# Improving a minibinder against COMM domain-containing protein 6

The target is COMM domain-containing protein 6 from Xenopus laevis.

Target sequence: MFERELEALGFEKTGDLIKIVPPDLFAELCQQSVQHLQRQRSGVDCHAIFQSFQAVGVHISEDELRKIIRGMTALFSTAAKYNVTCEELLSMLISKLPKQILQVIRHVWNEEGKHLCELQKSRDLLPSGELVDFHWKIGMAVSSDSCRSLNHPYVTVELKVADYSGQITSKILELTIPEFKNFHKQFKEMSAVLETV

Starting binder sequence: SRAKDELIERMVAGVESGKIRVLYRYLLRLMEKRRRRAQKKVDEFLDLLMEGLETGDYEEANRKIEEANRRFAQ

Folding the sequences together gives this model.
């Protein structure tokens, strides 16, 4: 359920940091986070927002700001996963966040929530977690030789993903051999290009 | 780096499979943000998989992968 997943994400730890954020800068942070999830921008410009905080005298480290950004990105991503209404979202936050912050969240969700939910259903929403580890193996149709329901070997990858609270979940992907060979070739090319930037 | 994040999204946008896009995003971002150790682990595991697929000895390939996994767990 949305409520349990939000609690498991440890959002309450981020709430104390959010309380000191000016509402207008919080709105910018939230808008960039939602645009990032929708791939309308490459990411939240943490450094620019941090400079804005320094300009108005808010004492928060850049690392603390990154935690807020990750927390809000996880919040909107999780809300889209469960297709929550704006009222459901706010009812979970009303005891944890100041009124001005809640009004920002209300505005952002009213404007973007429907589209985020649509993207989540099609698996086009940007993942909110950070990969911390992975494992690969070649799998086989090992349930029974006589069954042969999987006649071909396949590649299994386990992705260990941390949410902003540090809690780790696993995602399992299975690739056919042709899929893996194409992935390997393209990944080497993409990785090489990425190193030149 | 913001430039690298933008490049990752452009490269991945052409991939039709949602499953494969997820995999590219996670691994490329790990490599963009991680030290040489993450790079070595990804490269070694992919090379071991390709070697196993070329030889056809999948049991041996998986044994090497498990041994590599134990080395990188330290």
């Amino acid at each position: 359920m949305f409520e349990r997943e939000l609690e498991a994400l440890g959002f309450e730890k981020t709430g104390d940091l959010i309380k000191i954020v000016p509402p207008d800068l919080f709105a910018e942070l939230c808008q960039q986070s939602v645009q990032h999830l929708q791939r309308q921008r490459s990411g939240v410009d943490c450094h620019a927002i941090f400079q804005s905080f320094q300009a108005v005298g808010v004492h928060i480290s850049e690392d603390e700001l990154r935690k807020i950004i990750r927390g809000m990105t996880a919040l909107f991503s999780t809300a889209a996963k469960y297709n929550v209404t704006c009222e459901e979202l706010l009812s979970m936050l009303i005891s944890k966040l100041p009124k001005q912050i809640l009004q920002v969240i209300r505005h952002v969700w009213n404007e973007e929530g429907k589209h985020l939910c649509e993207l989540q259903k099609s698996r086009d929403l940007l993942p909110s977690g950070e990969l911390v580890d992975f494992h690969w193996k070649i799998g086989m149709a090992v349930s029974s030789d006589s069954c042969r329901s999987l006649n071909h070997p396949y590649v299994t990858v386990e992705l260990k993903v941390a949410d902003y609270s540090g809690q780790i979940t696993s995602k399992i992907l299975e690739l056919t051999i042709p899929e893996f060979k194409n992935f390997h070739k393209q990944f080497k090319e993409m990785s090489a290009v990425l190193e030149t930037v | 780096s913001r430039a690298k994040d933008e490049l990752i999204e452009r490269m991945v946008a052409g991939v039709e499979s949602g499953k494969i896009r997820v995999l590219y995003r996670y691994l490329l971002r790990l490599m963009e943000k991680r030290r040489r150790r993450a790079q070595k682990k990804v490269d070694e595991f992919l090379d071991l998989l390709m070697e196993g697929l070329e030889t056809g000895d999948y049991e041996e390939a998986n044994r090497k992968i498990e041994e590599a996994n134990r080395r990188f767990a330290q």

All structures and binding effects described here are computed predictions, not measurements.

## 1. E6Q and K19W

Do the binder substitutions E6Q and K19W favour or disfavour complex formation? They are predicted to disfavour it, so the starting design stays.

Originally, binder E6 hydrogen-bonds to target S42, while binder K19 touches target L173, hydrogen-bonds to the E174 backbone and forms a salt bridge with E179. The candidate removes both charges and cannot be placed reliably on the target, leaving the responsible change unclear.

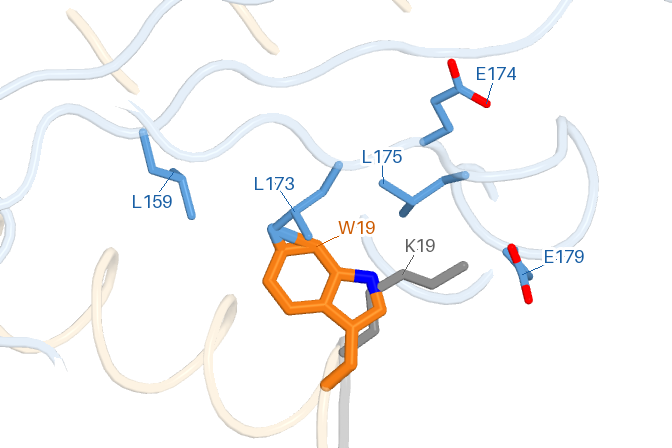
K19W is shown near target L173, E174 and E179, with the old side chain gray, the new one orange and target residues blue. Throughout, dashed lines are the polar contacts of just the one model drawn; some don't hold up in repeat predictions, and the text doesn't count them.

## 2. R2N, E9Q and L28R

Where does a candidate with R2N, E9Q and L28R land relative to the best design so far? It is predicted to land far below, and is dropped.

Binder R2 and E9 originally form salt bridges with target D45 and R39, and binder L28 rests against target F187 and M190. No dependable complex emerges afterwards. Burying arginine in a hydrophobic patch is plausibly costly, though the other substitutions may contribute.

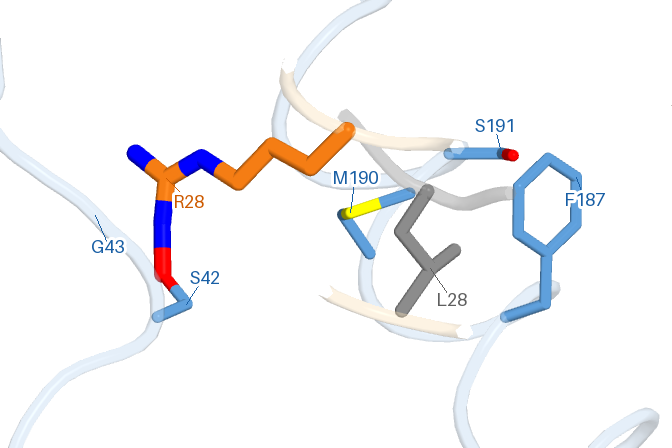
L28R is shown with target F187, M190 and S191.

## 3. E6H

Is E6H predicted to strengthen or weaken binding? Neither: predicted binding stays about the same, and E6 remains.

Histidine in this first-helix position preserves glutamate's packing and hydrogen bonding with target S42 and adds a backbone hydrogen bond. Binder E9 meanwhile loses its salt bridge to target R39, so gains and losses may cancel.

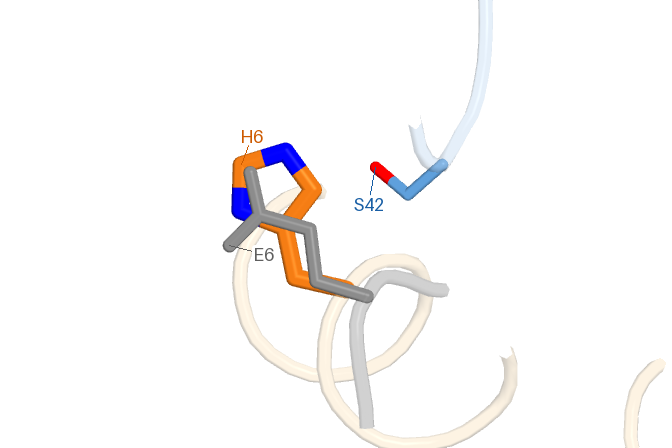
E6H is shown beside target S42.

## 4. Y26F

With Y26F, does the binder become less sticky toward the target? Yes, it is predicted to be less sticky, so tyrosine stays.

Y26, in the binder's second helix, lies against target P127, L131, L159, V161 and K171. Phenylalanine lacks only the hydroxyl, yet yields no trustworthy placement. That suggests a role for the polar tip, which these packing contacts do not explain.

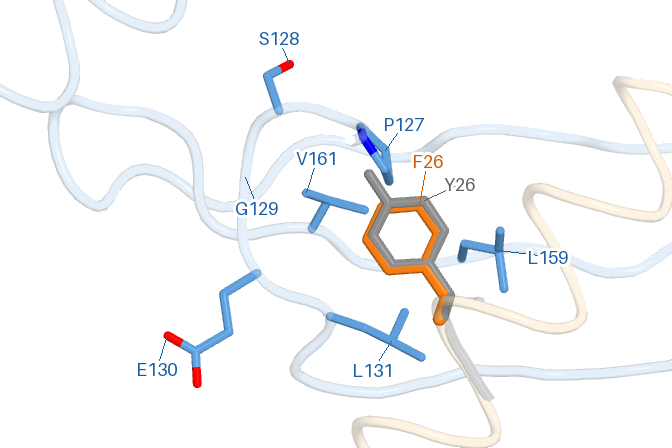
Y26F is shown among target P127, L131, L159 and V161.

## 5. Y24S, R25H and M50R

Does a candidate with Y24S, R25H and M50R bind more tightly than the best design so far? Yes, far more tightly by prediction, and all three substitutions carry forward.

Binder Y24 presses against target F183, Q186, F187 and M190, whereas serine only grazes this helix. Binder H25 keeps contact with target P127 without holding a positive charge near R39. Binder R50 brushes target F180 and H184, where methionine packs more fully.

Binder V15 and I20 also gain contacts with target M190 and N182, respectively. Removing bulk may let the helices settle together, and reduced repulsion may help, but this candidate cannot separate the effects.

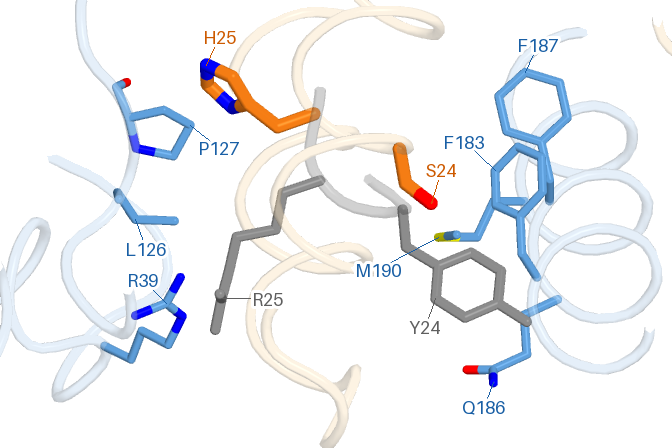
Y24S and R25H are shown with target R39, P127, F183, F187 and M190.

## 6. R2W

Is complex formation favoured or disfavoured by R2W? Neither, in the prediction, and R2 is retained.

In the best design so far, binder R2 has no stable partner, and tryptophan merely skims target R66. A large hydrophobic ring probably offers little without a surface to bury it against.

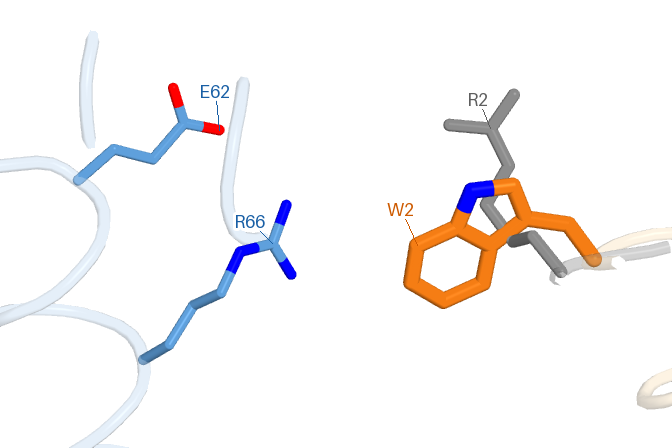
R2W is shown near target E62 and R66.

## 7. K4V and R21D

Where do K4V and R21D leave the binder relative to the best design so far? Far below it in predicted binding, so neither is kept.

Beforehand, binder K4 lies along target L194 and V197, and binder R21 pairs with target D124 despite the nearby positive R39. Aspartate could repel D124, and valine has less reach than lysine. With no reliable structure for the candidate, both explanations remain tentative.

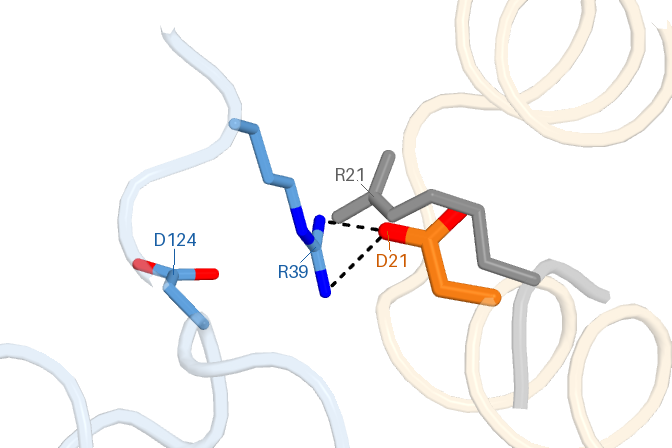
R21D is shown with target R39 and D124.

## 8. K19Y

Should K19Y strengthen or weaken binding? Predicted binding hardly moves, and lysine stays.

Tyrosine gives up the salt bridge to target E179 and the hydrogen bond to the E174 backbone, and lies across target L173, L175 and E179. Ring packing may compensate for the polar contacts lost.

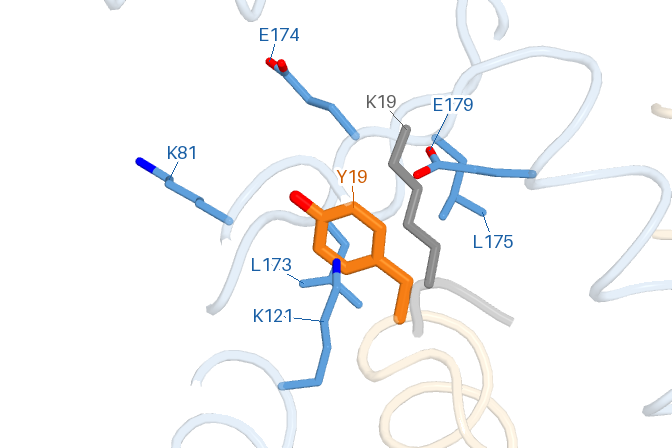
K19Y is shown beside target L173, E174, L175 and E179.

## 9. I20F

Does I20F make the binder less sticky? Yes, its modelled grip weakens, and the substitution is discarded.

Binder I20 touches target N182 and F183, and phenylalanine extends this to E179 and Q186. However, binder V22 and L28 lose their packing with target L173 and S191. The larger ring may gain local contact by disturbing how the rest of the second helix sits.

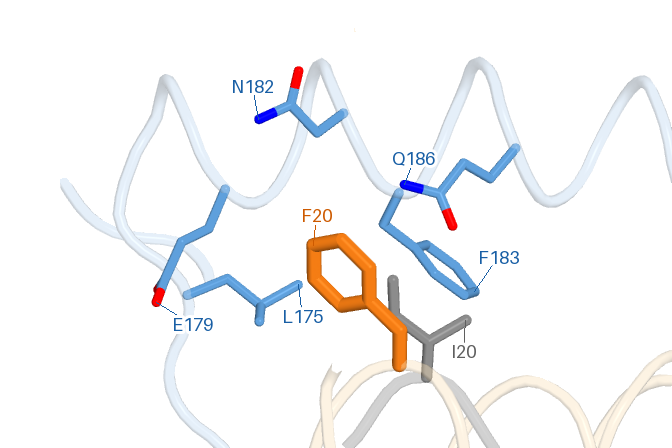
I20F is shown with target E179, N182, F183 and Q186.

## 10. I65K

Does the I65K candidate bind more tightly than the best design so far? Yes, predicted binding is slightly tighter, and K65 is adopted.

Isoleucine in this fourth-helix position scarcely reaches target W136 and I138. Lysine lies against W136 and hydrogen-bonds to its backbone. A long chain with a polar tip seems suited to a strand offering both an aromatic surface and an available backbone group.

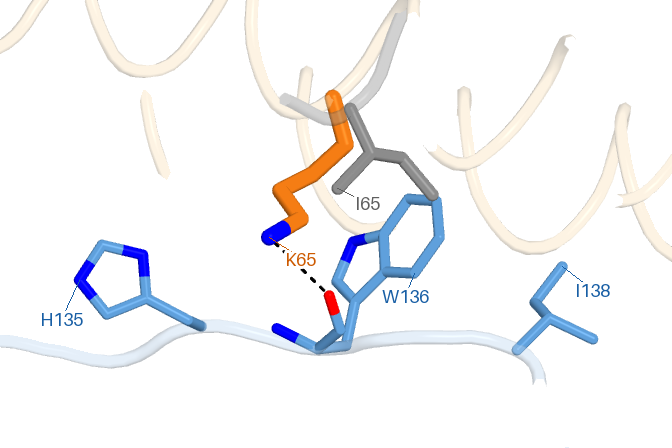
I65K is shown near target H135, W136 and I138.

## 11. H25R and L49A

Do H25R and L49A favour or disfavour the complex? They slightly favour it in the prediction, and both carry forward.

Binder position 25 returns to arginine, with lighter contact to target P127. At binder position 49, alanine keeps leucine's contacts with target W136 and F180 but loses I138 and V155. Binder F45 now reaches target V155, and binder L27 reaches target F183. The smaller residue may let its neighbours settle closer, although neither substitution is tested alone.

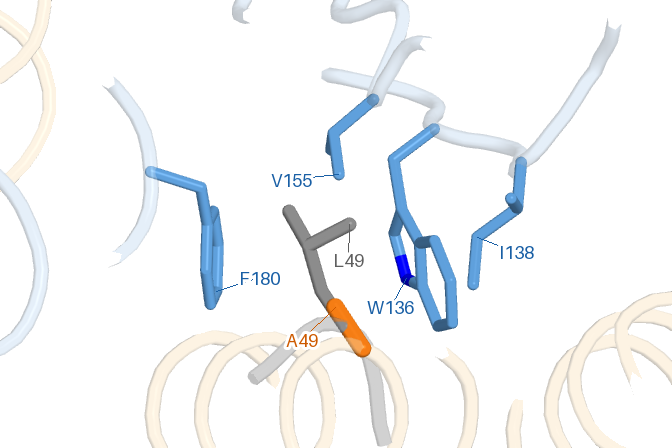
L49A is shown among target W136, I138, V155 and F180.

## 12. L53W

Where does L53W land against the best design so far? Its computed binding falls below it, so leucine remains.

L53, in the binder's third helix, fits among target I138, V155, I177 and F180. Tryptophan keeps the last two but exchanges the strand residues for K181 and H184 on the target helix. It appears too bulky for leucine's hydrophobic niche.

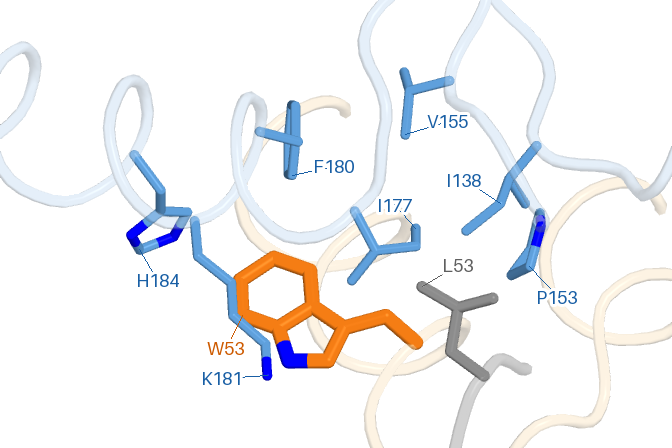
L53W is shown with target I138, V155, I177, F180, K181 and H184.

## 13. I20N and L23I

Are I20N and L23I expected to strengthen or weaken binding? Neither: the prediction is about level, and the pair is set aside.

Binder N20 keeps contact with target F183 and trades packing against N182 for a hydrogen bond to Q186. Binder I23 retains leucine's contacts with target V157, L173 and F183 and adds L175. Largely preserved packing may explain the tolerance.

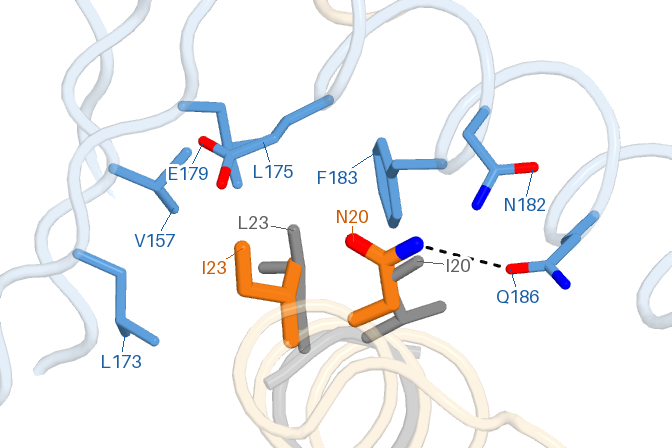
L23I and I20N are shown near target V157, L173, L175, F183 and Q186.

## 14. L23I

With L23I alone, does the binder become less sticky? Yes, slightly less by prediction, so L23 stays.

Isoleucine again adds target L175, but binder L27, F45 and L46 lose contact with target F183, V155 and K188, respectively. Branching nearer the backbone may unsettle the surrounding packing. Any cost is small, since it is not apparent alongside I20N.

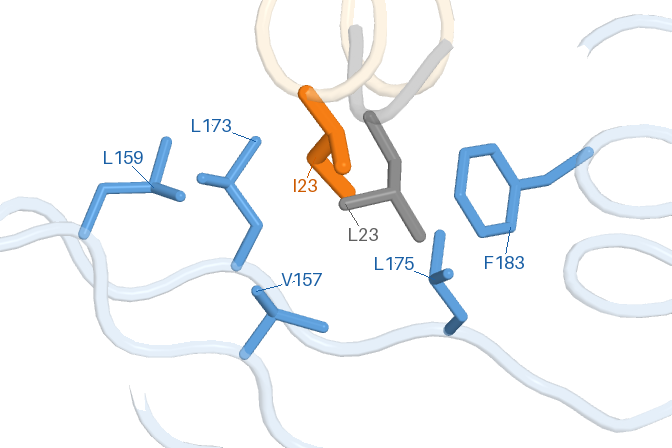
L23I is shown among target V157, L159, L173, L175 and F183.

## 15. A49L, R50M and K65I

Do A49L, R50M and K65I give tighter binding than the best design so far? No, predicted binding is essentially unchanged, and these reversions are not adopted.

Binder L49 regains target I138 and V155, and binder M50 regains target F180. Binder I65 touches target W136 without lysine's hydrogen bond.

This candidate differs from the start only by Y24S, yet matches a far better design. Serine at binder position 24 therefore appears to supply most of the predicted gain.

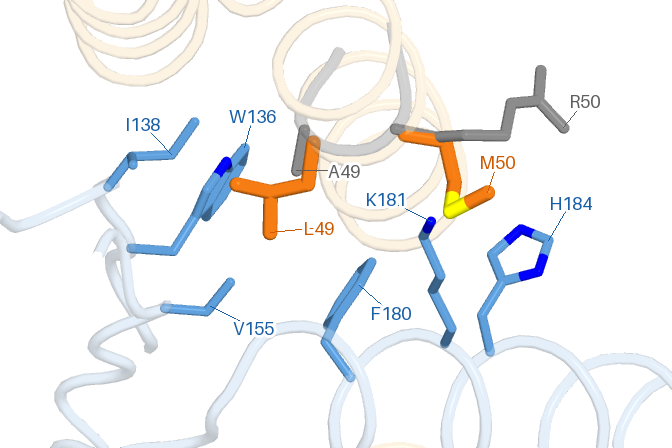
A49L and R50M are shown with target W136, I138, V155, F180 and H184.

## 16. S17N and I20N

Is the complex favoured or disfavoured by S17N and I20N? Its predicted formation is about the same, so neither is taken up.

S17, in a binder loop, lacks a lasting partner, whereas N17 hydrogen-bonds to target E179. Binder N20 keeps target F183 and swaps N182 packing for a bond to the E179 backbone. Such hydrogen bonds may gain little because they replace bonds to water.

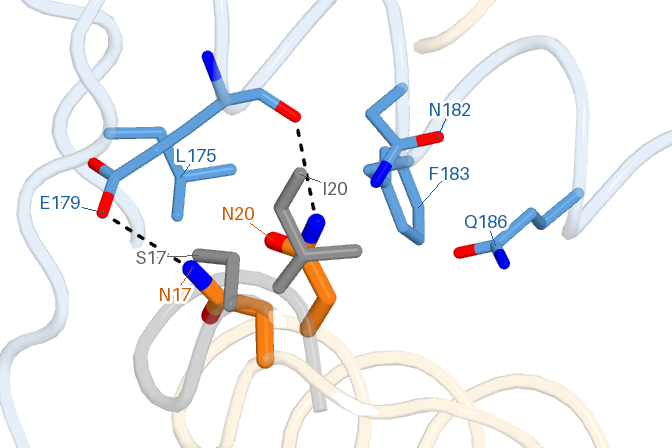
I20N and S17N are shown near target E179, N182 and F183.

## 17. I20S, L46H and R50M

Where does a candidate with I20S, L46H and R50M land? It is predicted to fall far below the best design so far, and is dropped.

Beforehand, binder L46 nestles among target F183, H184, F187 and K188, binder I20 meets target N182 and F183, and binder R50 touches target H184. The candidate has no convincing bound arrangement. Since M50 is tolerated elsewhere, lost hydrophobic packing at position 46, position 20 or both is the likelier cause.

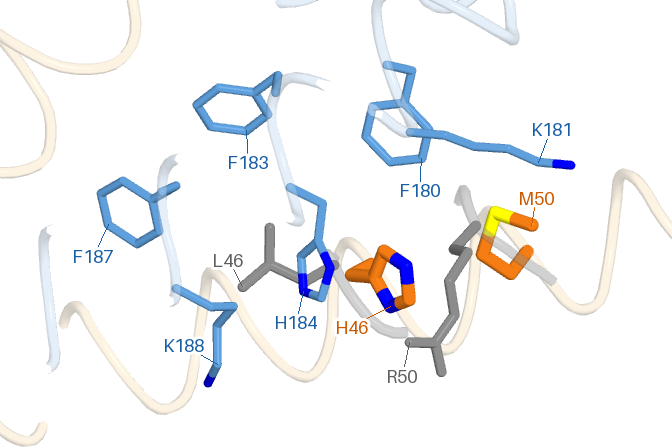
L46H and R50M are shown with target F180, F183, H184, F187 and K188.

## The resulting design and what the target wants

The best design overall is candidate 11, which carries Y24S, L49A, M50R and I65K and is predicted to bind far better than the start.

Final binder sequence: SRAKDELIERMVAGVESGKIRVLSRYLLRLMEKRRRRAQKKVDEFLDLAREGLETGDYEEANRKKEEANRRFAQ

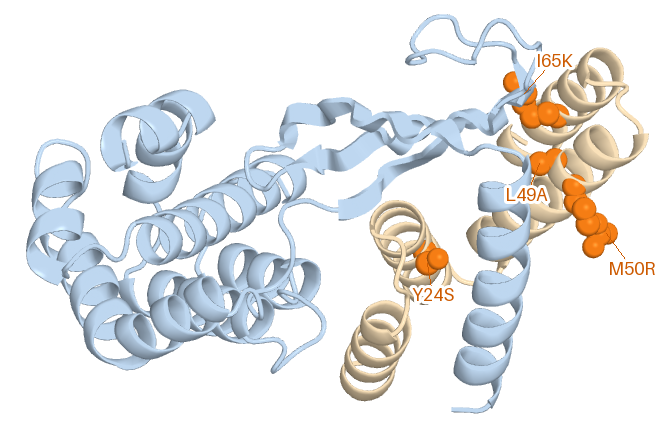
The final complex is shown with the target pale blue, the binder pale orange and side chains that differ from the start as orange spheres.

The predictions favour a hydrophobic binder face, built from L23, L27, L28, F45, L46 and L53, covering target F134, W136, F180, F183 and F187. Binder L7 and M11 extend it over target M190, V193 and L194. Around it, binder K19 and K41 pair with target E179 and D133, though the charge at 19 is replaceable.

The clearest preference is for small serine over tyrosine at binder position 24, facing the target helix. The predictions also favour tyrosine over phenylalanine at 26 and, slightly, leucine at 23 and lysine at 65. Position 20 accepts isoleucine or asparagine, 49 alanine or leucine, and 50 arginine or methionine.

They disfavour bulky rings at binder positions 20 and 53, even when these make new contacts. Polar replacements at 28 or 46 and charge reversal at 21 also look risky, although that evidence comes only from combined substitutions.